# Shaping a minibinder against phosphopantetheine adenylyltransferase

The target was phosphopantetheine adenylyltransferase from Spirochaetaceae, an enzyme of coenzyme A biosynthesis. Its site combined a hydrophobic surface around several strands with neighbouring helices that presented a cluster of arginines and a pair of tyrosines.

Target sequence: MIKVVFPGSFDPPTKGHLDIIRRCSRIFDSVTVLIAEHPTKKGMFTINERLELLNEMIKDFSNVSVDYYDGLVVKYAEHNEISVIVRGLRNNSDYQYEYELDMANKVASNSIETFFINATPGMVSIKSSLVKELFGYSVDVSSFVTPNVYEAMKRRQ

Starting minibinder, 67 residues: MTELEKRIQKYEELVEKRIKVQMKIIFRLLEKAAEGDDPEEFLRDARDATQNLLMMDAGAFEHFLAQ

Modelled complex:
């Protein structure tokens, strides 16, 4: 039994996020998609809106759930008997840098490990911040997000 | 024990745990690939995870000590 957590802001959720979630759902026994953000941080979507968007995106995955936590991801993992944190990686050459950051962050827990999952070849790994920026310039971002997210973004205009 | 020695011991413990967990996940990826349902994705993920683990030996310990 390997239970994992995939943390992020998900503001907005992207197809890159969904790809990682889908692959994790095939690898691991349980996947928690975790909105890990301070509640006072201003974003495009409220936490509740992000929960709704993510829940629709993952509705067909029987072993995936969505949650919110205002605190350290390692503490969430400990409290929920999760043994692995999943993080996306652009490519193998960035691994050493990400490894250093991960080792520094493990002060709070020795029982949890990070699994880095590389972007699918040919898939654009676009950050939520870039999606928001392009959308703000009226660039068509519909190819980077799921239909429900795209409709939600248009309604906020 | 000096602060440097404590940092080295901590690093070694974290590396050992990482290797054990990463190999467990890589083995699962290979088992999933052997089940025959879209094996190319699992094999790619296993290859990438193996390459990531090999990069850890390339200089991560030296960098950790230089801090």
């Amino acid at each position: 039994m390997i239970k994992v957590v995939f943390p992020g802001s998900f503001d907005p959720p992207t197809k890159g996020h969904l790809d990682i979630i889908r692959r994790c759902s095939r690898i691991f026994d349980s996947v928690t998609v975790l909105i890990a953000e301070h509640p006072t941080k201003k974003g495009m979507f409220t936490i509740n809106e992000r929960l709704e968007l993510l829940n629709e995106m993952i509705k067909d995955f029987s072993n995936v759930s969505v949650d919110y936590y205002d605190g350290l991801v390692v503490k969430y993992a400990e409290h929920n008997e999760i043994s692995v944190i999943v993080r996306g990686l652009r490519n193998n050459s960035d691994y050493q840098y990400e490894y250093e950051l991960d080792m520094a962050n493990k002060v709070a827990s020795n029982s949890i490990e990070t699994f880095f999952i590389n972007a699918t070849p040919g898939m654009v790994s676009i950050k939520s911040s870039l999606v928001k920026e392009l959308f703000g310039y009226s660039v068509d971002v519909s190819s980077f997000v799921t239909p429900n997210v795209y409709e939600a973004m248009k309604r906020r205009q | 024990m000096t602060e440097l020695e404590k940092r080295i011991q901590k690093y070694e413990e974290l590396v050992e745990k990482r290797i054990k967990v990463q190999m467990k996940i890589i083995f699962r990826l290979l088992e999933k690939a052997a089940e025959g349902d879209d094996p190319e994705e699992f094999l790619r993920d296993a290859r990438d995870a193996t390459q990531n683990l090999l990069m850890m030996d390339a200089g991560a310990f030296e960098h950790f000590l230089a801090q």

All structures and outcomes described here were predicted by computation, and none was measured in an experiment.

The binder met the site with two helices. In helix 1, Ile25 lay against target Phe28, Val84 and Phe115, while Arg18 formed salt bridges with target Asp102 and Glu113. Helix 2 ran from the target's arginines to its tyrosines. Each design was made from the best one so far, called the current lead, and compared with it.

## Helix 1 and the hydrophobic surface

The first design changed binder Lys10 to Ala, Leu14 to Ser and Arg28 to Gln, and it ranked about level with the start. Gln28 kept the hydrogen bond to the backbone of target Ile27 but lacked arginine's salt bridge to Asp29 and its packing against Ile2 and Ile27. The small Ser14 no longer rested on target Met103 and Lys106, and Lys10 had only grazed the target anyway. These contacts appeared dispensable, but the replacements were not kept.

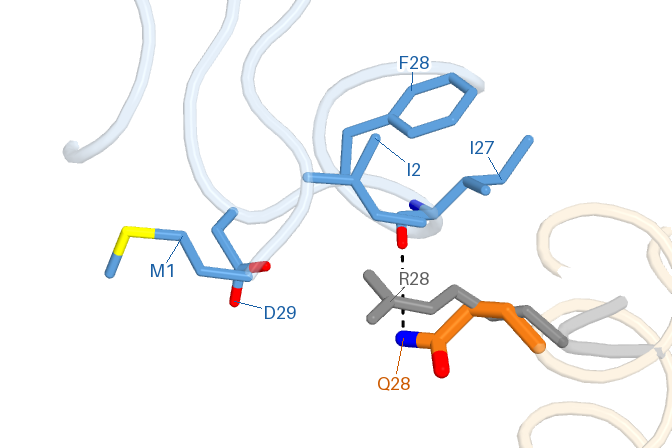
Binder Arg28 to Gln near target Ile2, Ile27 and Asp29, with the old side chain in gray, the new one in orange and target residues in blue. Only one of the repeated predictions is pictured each time, with dashes for its possible hydrogen bonds; the description keeps to bonds found in a majority of the models.

Changing binder Arg18 to Glu, Ile25 to Thr and Asp48 to Ala gave a design that ranked far lower. Its placement on the target was too uncertain for new contacts to be described. Glu18 would have brought negative charge toward target Asp102 and Glu113, Thr25 a hydroxyl toward a hydrophobic surface, and Ala48 a shorter side chain toward target Asn118. Any of these could have contributed, and the start remained the current lead.

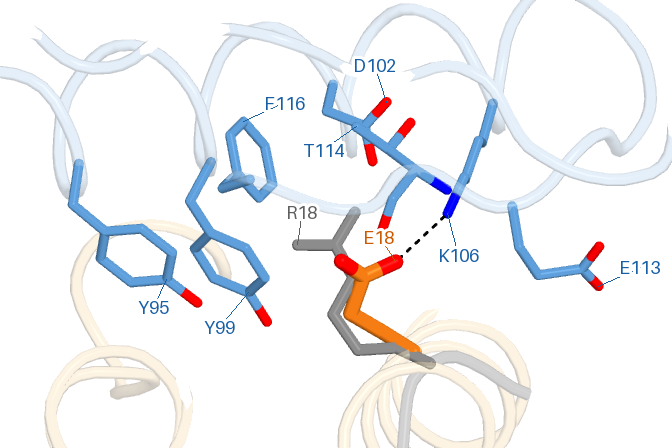
Binder Arg18 to Glu, with target Tyr95, Asp102, Lys106 and Glu113 among the residues shown.

Replacement of binder Lys24 to Glu left the ranking essentially unchanged and was not adopted at this step. Both side chains leaned on target Ile2, probably through their methylene groups, which would explain why the terminal charge mattered little.

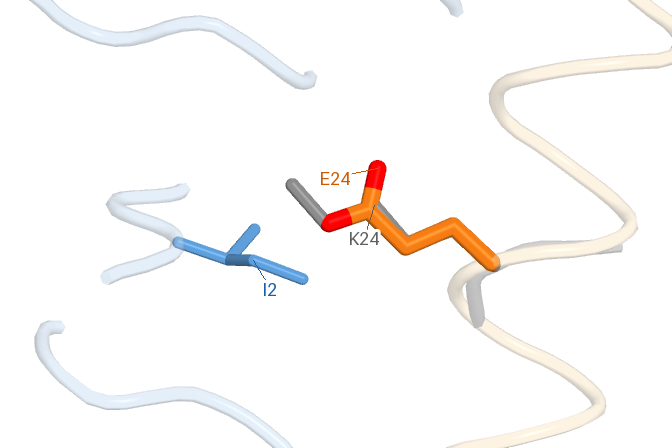
Binder Lys24 to Glu beside target Ile2.

## The tyrosine pair

Near the end of binder helix 2, Gly59 to Gln was expected to enhance affinity. Glycine had made no lasting contact, whereas glutamine lay against target Tyr95 and Tyr99 and formed a backbone hydrogen bond to Tyr99. Binder Asn52 and Met56 also engaged target Phe116, although Tyr11 left target Met103, and Arg18 lost its packing with target Tyr99 and its salt bridge to Glu113. Covering the aromatic rings with a long, neutral side chain probably outweighed those losses. This design became the current lead.

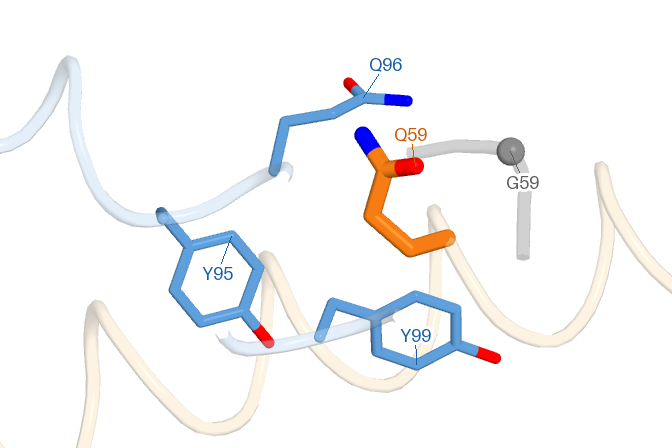
Binder Gly59 to Gln near target Tyr95, Gln96 and Tyr99, with the old binder superimposed on the new pose.

At the same position, Gln59 to Glu ranked lower. Glutamate still touched target Tyr99 but lost the hydrogen bond to it and the packing against Tyr95. Because the two side chains are nearly alike in shape, the result suggested that this surface suited an amide better than a charged carboxylate. Gln59 stayed.

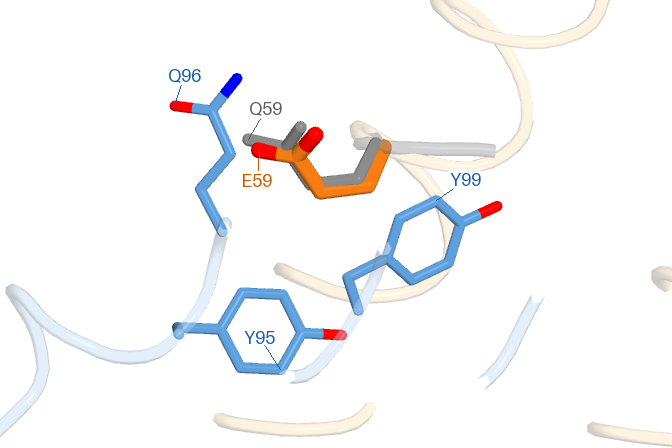
Binder Gln59 to Glu beside target Tyr95, Gln96 and Tyr99.

## From helix 1 to the arginine cluster

Binder Val21 to Arg made no clear difference to the ranking. Like valine, arginine contacted target Glu113, and it also reached Ser111 and hydrogen-bonded to the backbone of Asn110. The cost of ordering a flexible side chain may have offset these additions, and Val21 was retained.

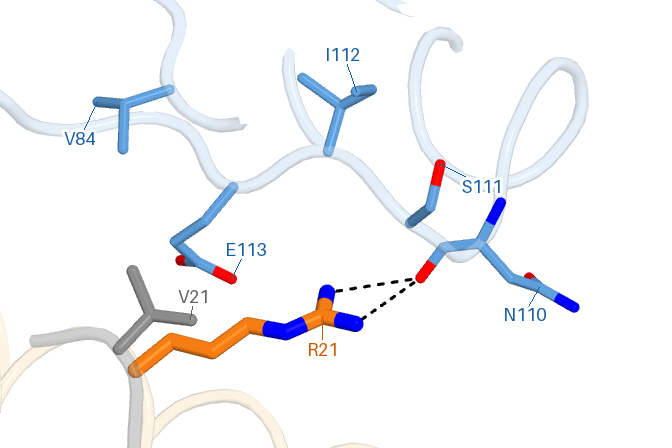
Binder Val21 to Arg near target Asn110, Ser111 and Glu113.

The design with binder Leu29 to Ile ranked alongside the current lead and did not displace it. Either hydrophobic isomer covered target Ile27. Nearby, binder Phe42 gained contact with that same residue, while Asp38 lost its salt bridge to target Arg26.

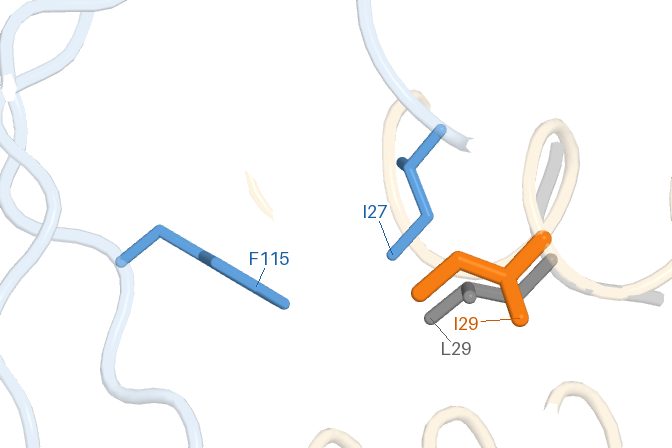
Binder Leu29 to Ile beside target Ile27 and Phe115.

In binder helix 2, Asp45 to Arg was expected to reduce affinity. Aspartate had formed a salt bridge with target Arg23, and the replacement put two positive charges close together instead. New hydrogen bonds to target Thr120 and the backbone of Asn118 apparently could not compensate, and binder Glu41 also lost its bridge to target Arg22. The current lead kept Asp45.

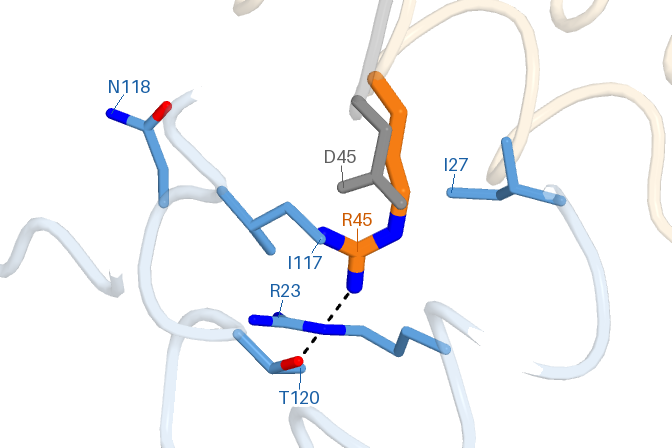
Binder Asp45 to Arg near target Arg23, Asn118 and Thr120.

Together, binder Arg44 to Gly, Asp48 to Glu and Ala60 to Thr ranked about the same as the current lead. Gly44 gave up contact with target Pro121, while the longer Glu48 reached a salt bridge with target Arg23 and the Thr60 hydroxyl added a hydrogen bond to target Tyr99. These effects may have cancelled or each been small, and none of the replacements was carried forward.

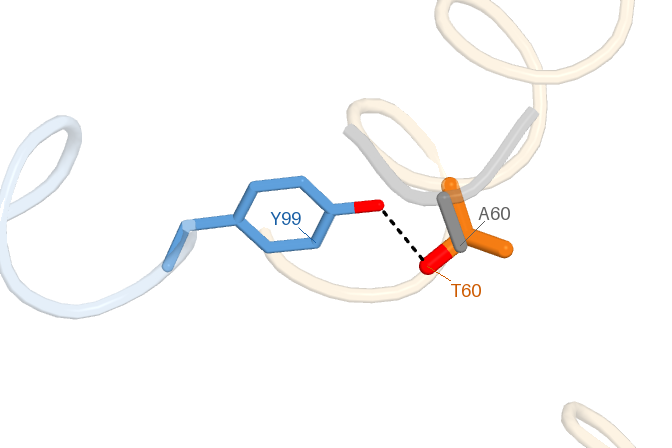
Binder Ala60 to Thr beside target Tyr99.

Shortening binder Glu41 to Asp had little effect on the ranking, so the current lead stood. Glutamate had bridged to target Arg22 and Arg26 and touched Arg23, whereas aspartate held no persistent contact. Exposed salt bridges often contribute little because water competes for both partners, which may have applied here.

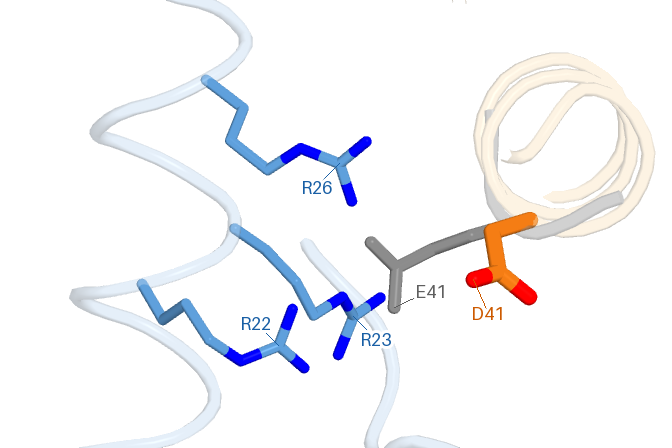
Binder Glu41 to Asp near target Arg22, Arg23 and Arg26.

## Along helix 2 and across the central surface

With binder Met56 to Leu, predicted affinity was about unchanged. Leucine preserved the packing against target Phe116 but lost methionine's contacts with Tyr95, suggesting some latitude among aliphatic side chains of this size. Met56 remained.

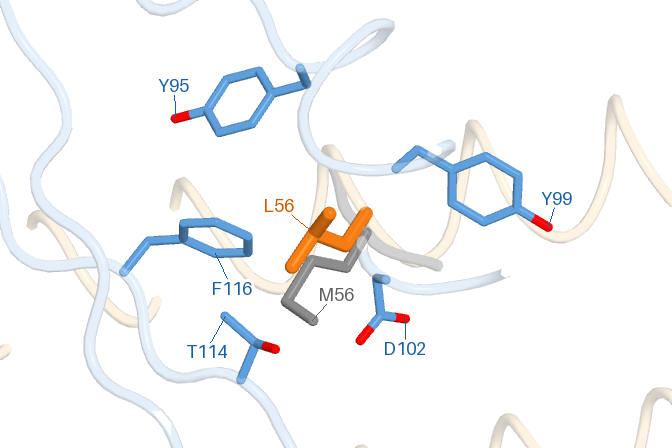
Binder Met56 to Leu near target Tyr95, Tyr99 and Phe116.

A design combining binder Arg44 to Met, Asp45 to Ala and Gln59 to Thr ranked lower and was set aside. Met44 still met target Pro121, but Ala45 could not form the salt bridge to target Arg23, and the short Thr59 only brushed the two tyrosines. Either loss could explain the decline, and their effects were not separated.

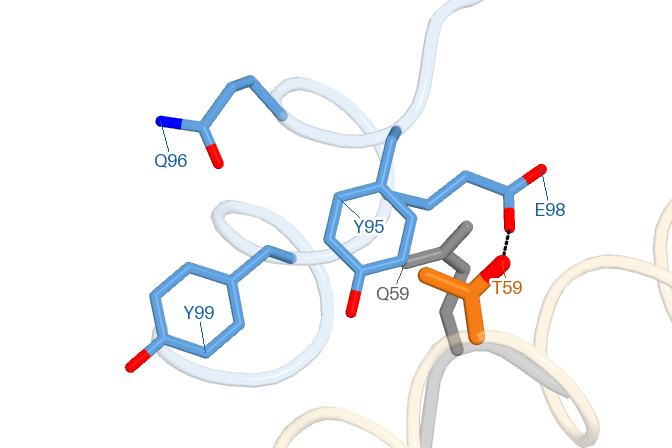
Binder Gln59 to Thr near target Tyr95, Gln96, Glu98 and Tyr99.

Binder Ile25 to Val, Arg28 to Gln and Met56 to Tyr were together expected to reduce affinity greatly. The smaller Val25 lost target Val84, and Gln28 kept only its hydrogen bond to the target backbone. Tyr56 gained hydrogen bonds to target Asp102 and Lys106 and shifted its packing from Tyr95 toward Tyr99. Since Gln28 had been tolerated in an earlier combination, poorer filling at position 25 or extra bulk at 56 seemed the likelier cause. None was kept.

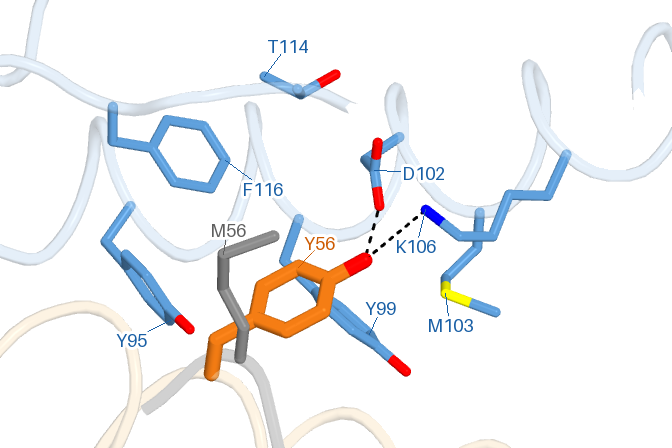
Binder Met56 to Tyr among target Tyr95, Tyr99, Asp102, Lys106 and Phe116.

Changing binder Glu41 to Gln produced a roughly equal ranking and left the current lead in place. The neutral amide stayed against target Arg23 without the salt bridges to Arg22 and Arg26, a further sign that those bridges added little.

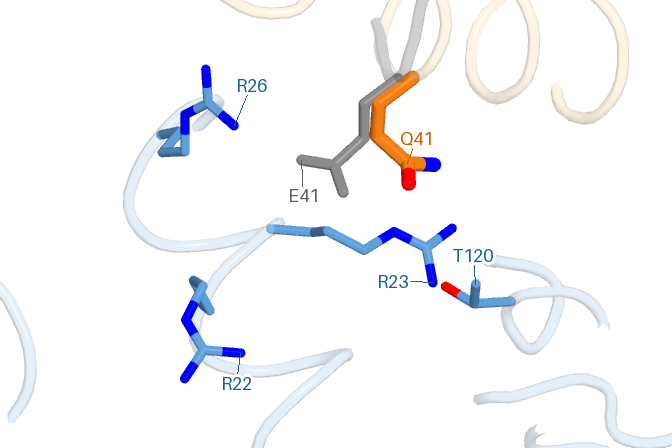
Binder Glu41 to Gln near target Arg22, Arg23 and Arg26.

The combination of binder Leu29 to Met, Asp48 to Asn and Gln59 to Gly ranked lower and was dropped. Met29 added target Phe115 to its contact with Ile27, and Asn48 stayed against target Asn118. Gly59, however, let go of both tyrosines, and binder Asn52 lost target Phe116. This largely reversed the changes seen when Gln59 was introduced alone, making its removal the probable cause.

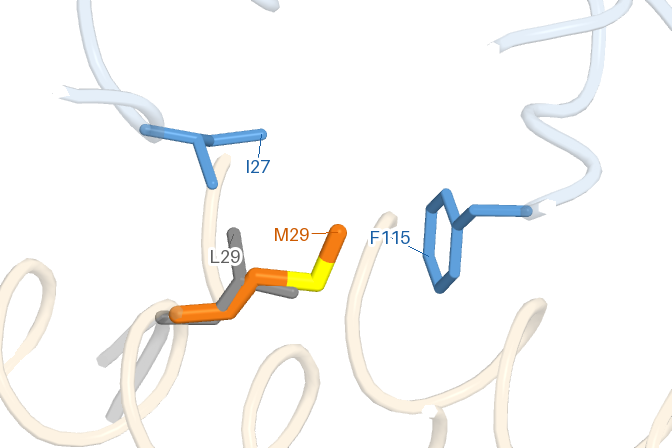
Binder Leu29 to Met beside target Ile27 and Phe115.

A design with binder Lys24 to Glu, Asp45 to Glu and Ala60 to Asp ranked higher and became the current lead. Glu24 kept the contact with target Ile2, Glu45 preserved the salt bridge to target Arg23, and Asp60 exchanged alanine's packing against target Tyr99 for a side-chain hydrogen bond. Binder Arg18 also recovered its bridge to target Glu113. Glu24 alone had been neutral in the starting design, which pointed toward positions 45 and 60, but neither of those replacements was tested by itself.

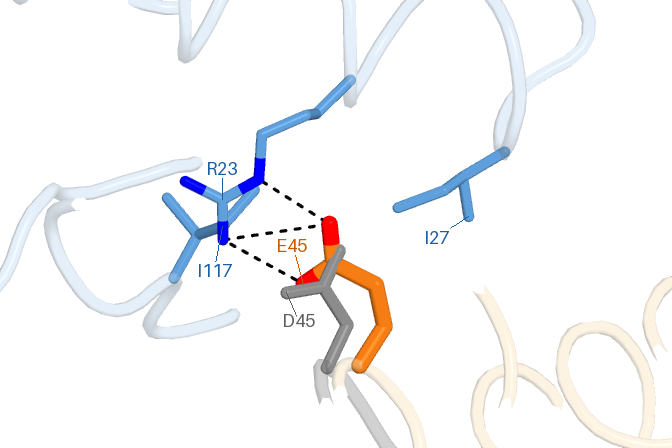
Binder Asp45 to Glu near target Arg23, Ile27 and Ile117.

## The interface as a whole

That last design was the best overall and ranked far higher than the start, with a confidently predicted interface. It carried Lys24 to Glu, Asp45 to Glu, Gly59 to Gln and Ala60 to Asp.

Final sequence: MTELEKRIQKYEELVEKRIKVQMEIIFRLLEKAAEGDDPEEFLREARDATQNLLMMDAQDFEHFLAQ

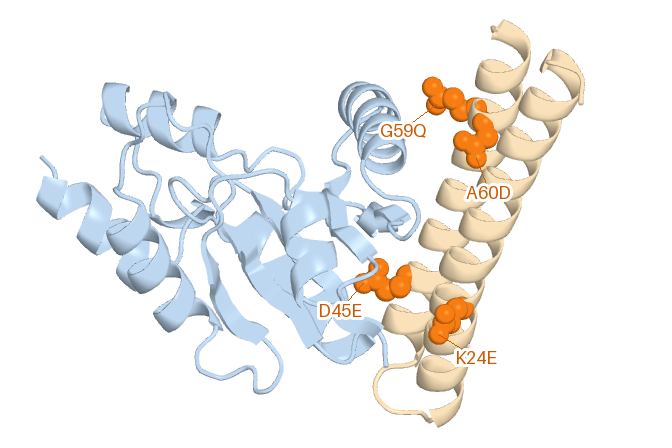
The final complex, with the target in pale blue, the binder in pale orange and side chains that differ from the start as orange spheres.

The predictions most clearly favored glutamine at binder position 59, spanning target Tyr95 and Tyr99, and an acidic side chain at 45, facing target Arg23. With less certainty, because the evidence came from combined replacements, they favored Ile25 on the hydrophobic surface, Arg18 beside target Asp102 and Glu113, and Asp60 at target Tyr99. Methionine or leucine at 56 suited target Phe116, and leucine or isoleucine at 29 suited target Ile27. Binder positions 21, 24 and 41 tolerated the replacements tried.

The predictions disfavored a positive charge at binder position 45 and an acidic or short residue at 59. The largest setbacks came from designs that paired a smaller side chain at 25 with other replacements, including a charge reversal at 18 or an aromatic ring at 56.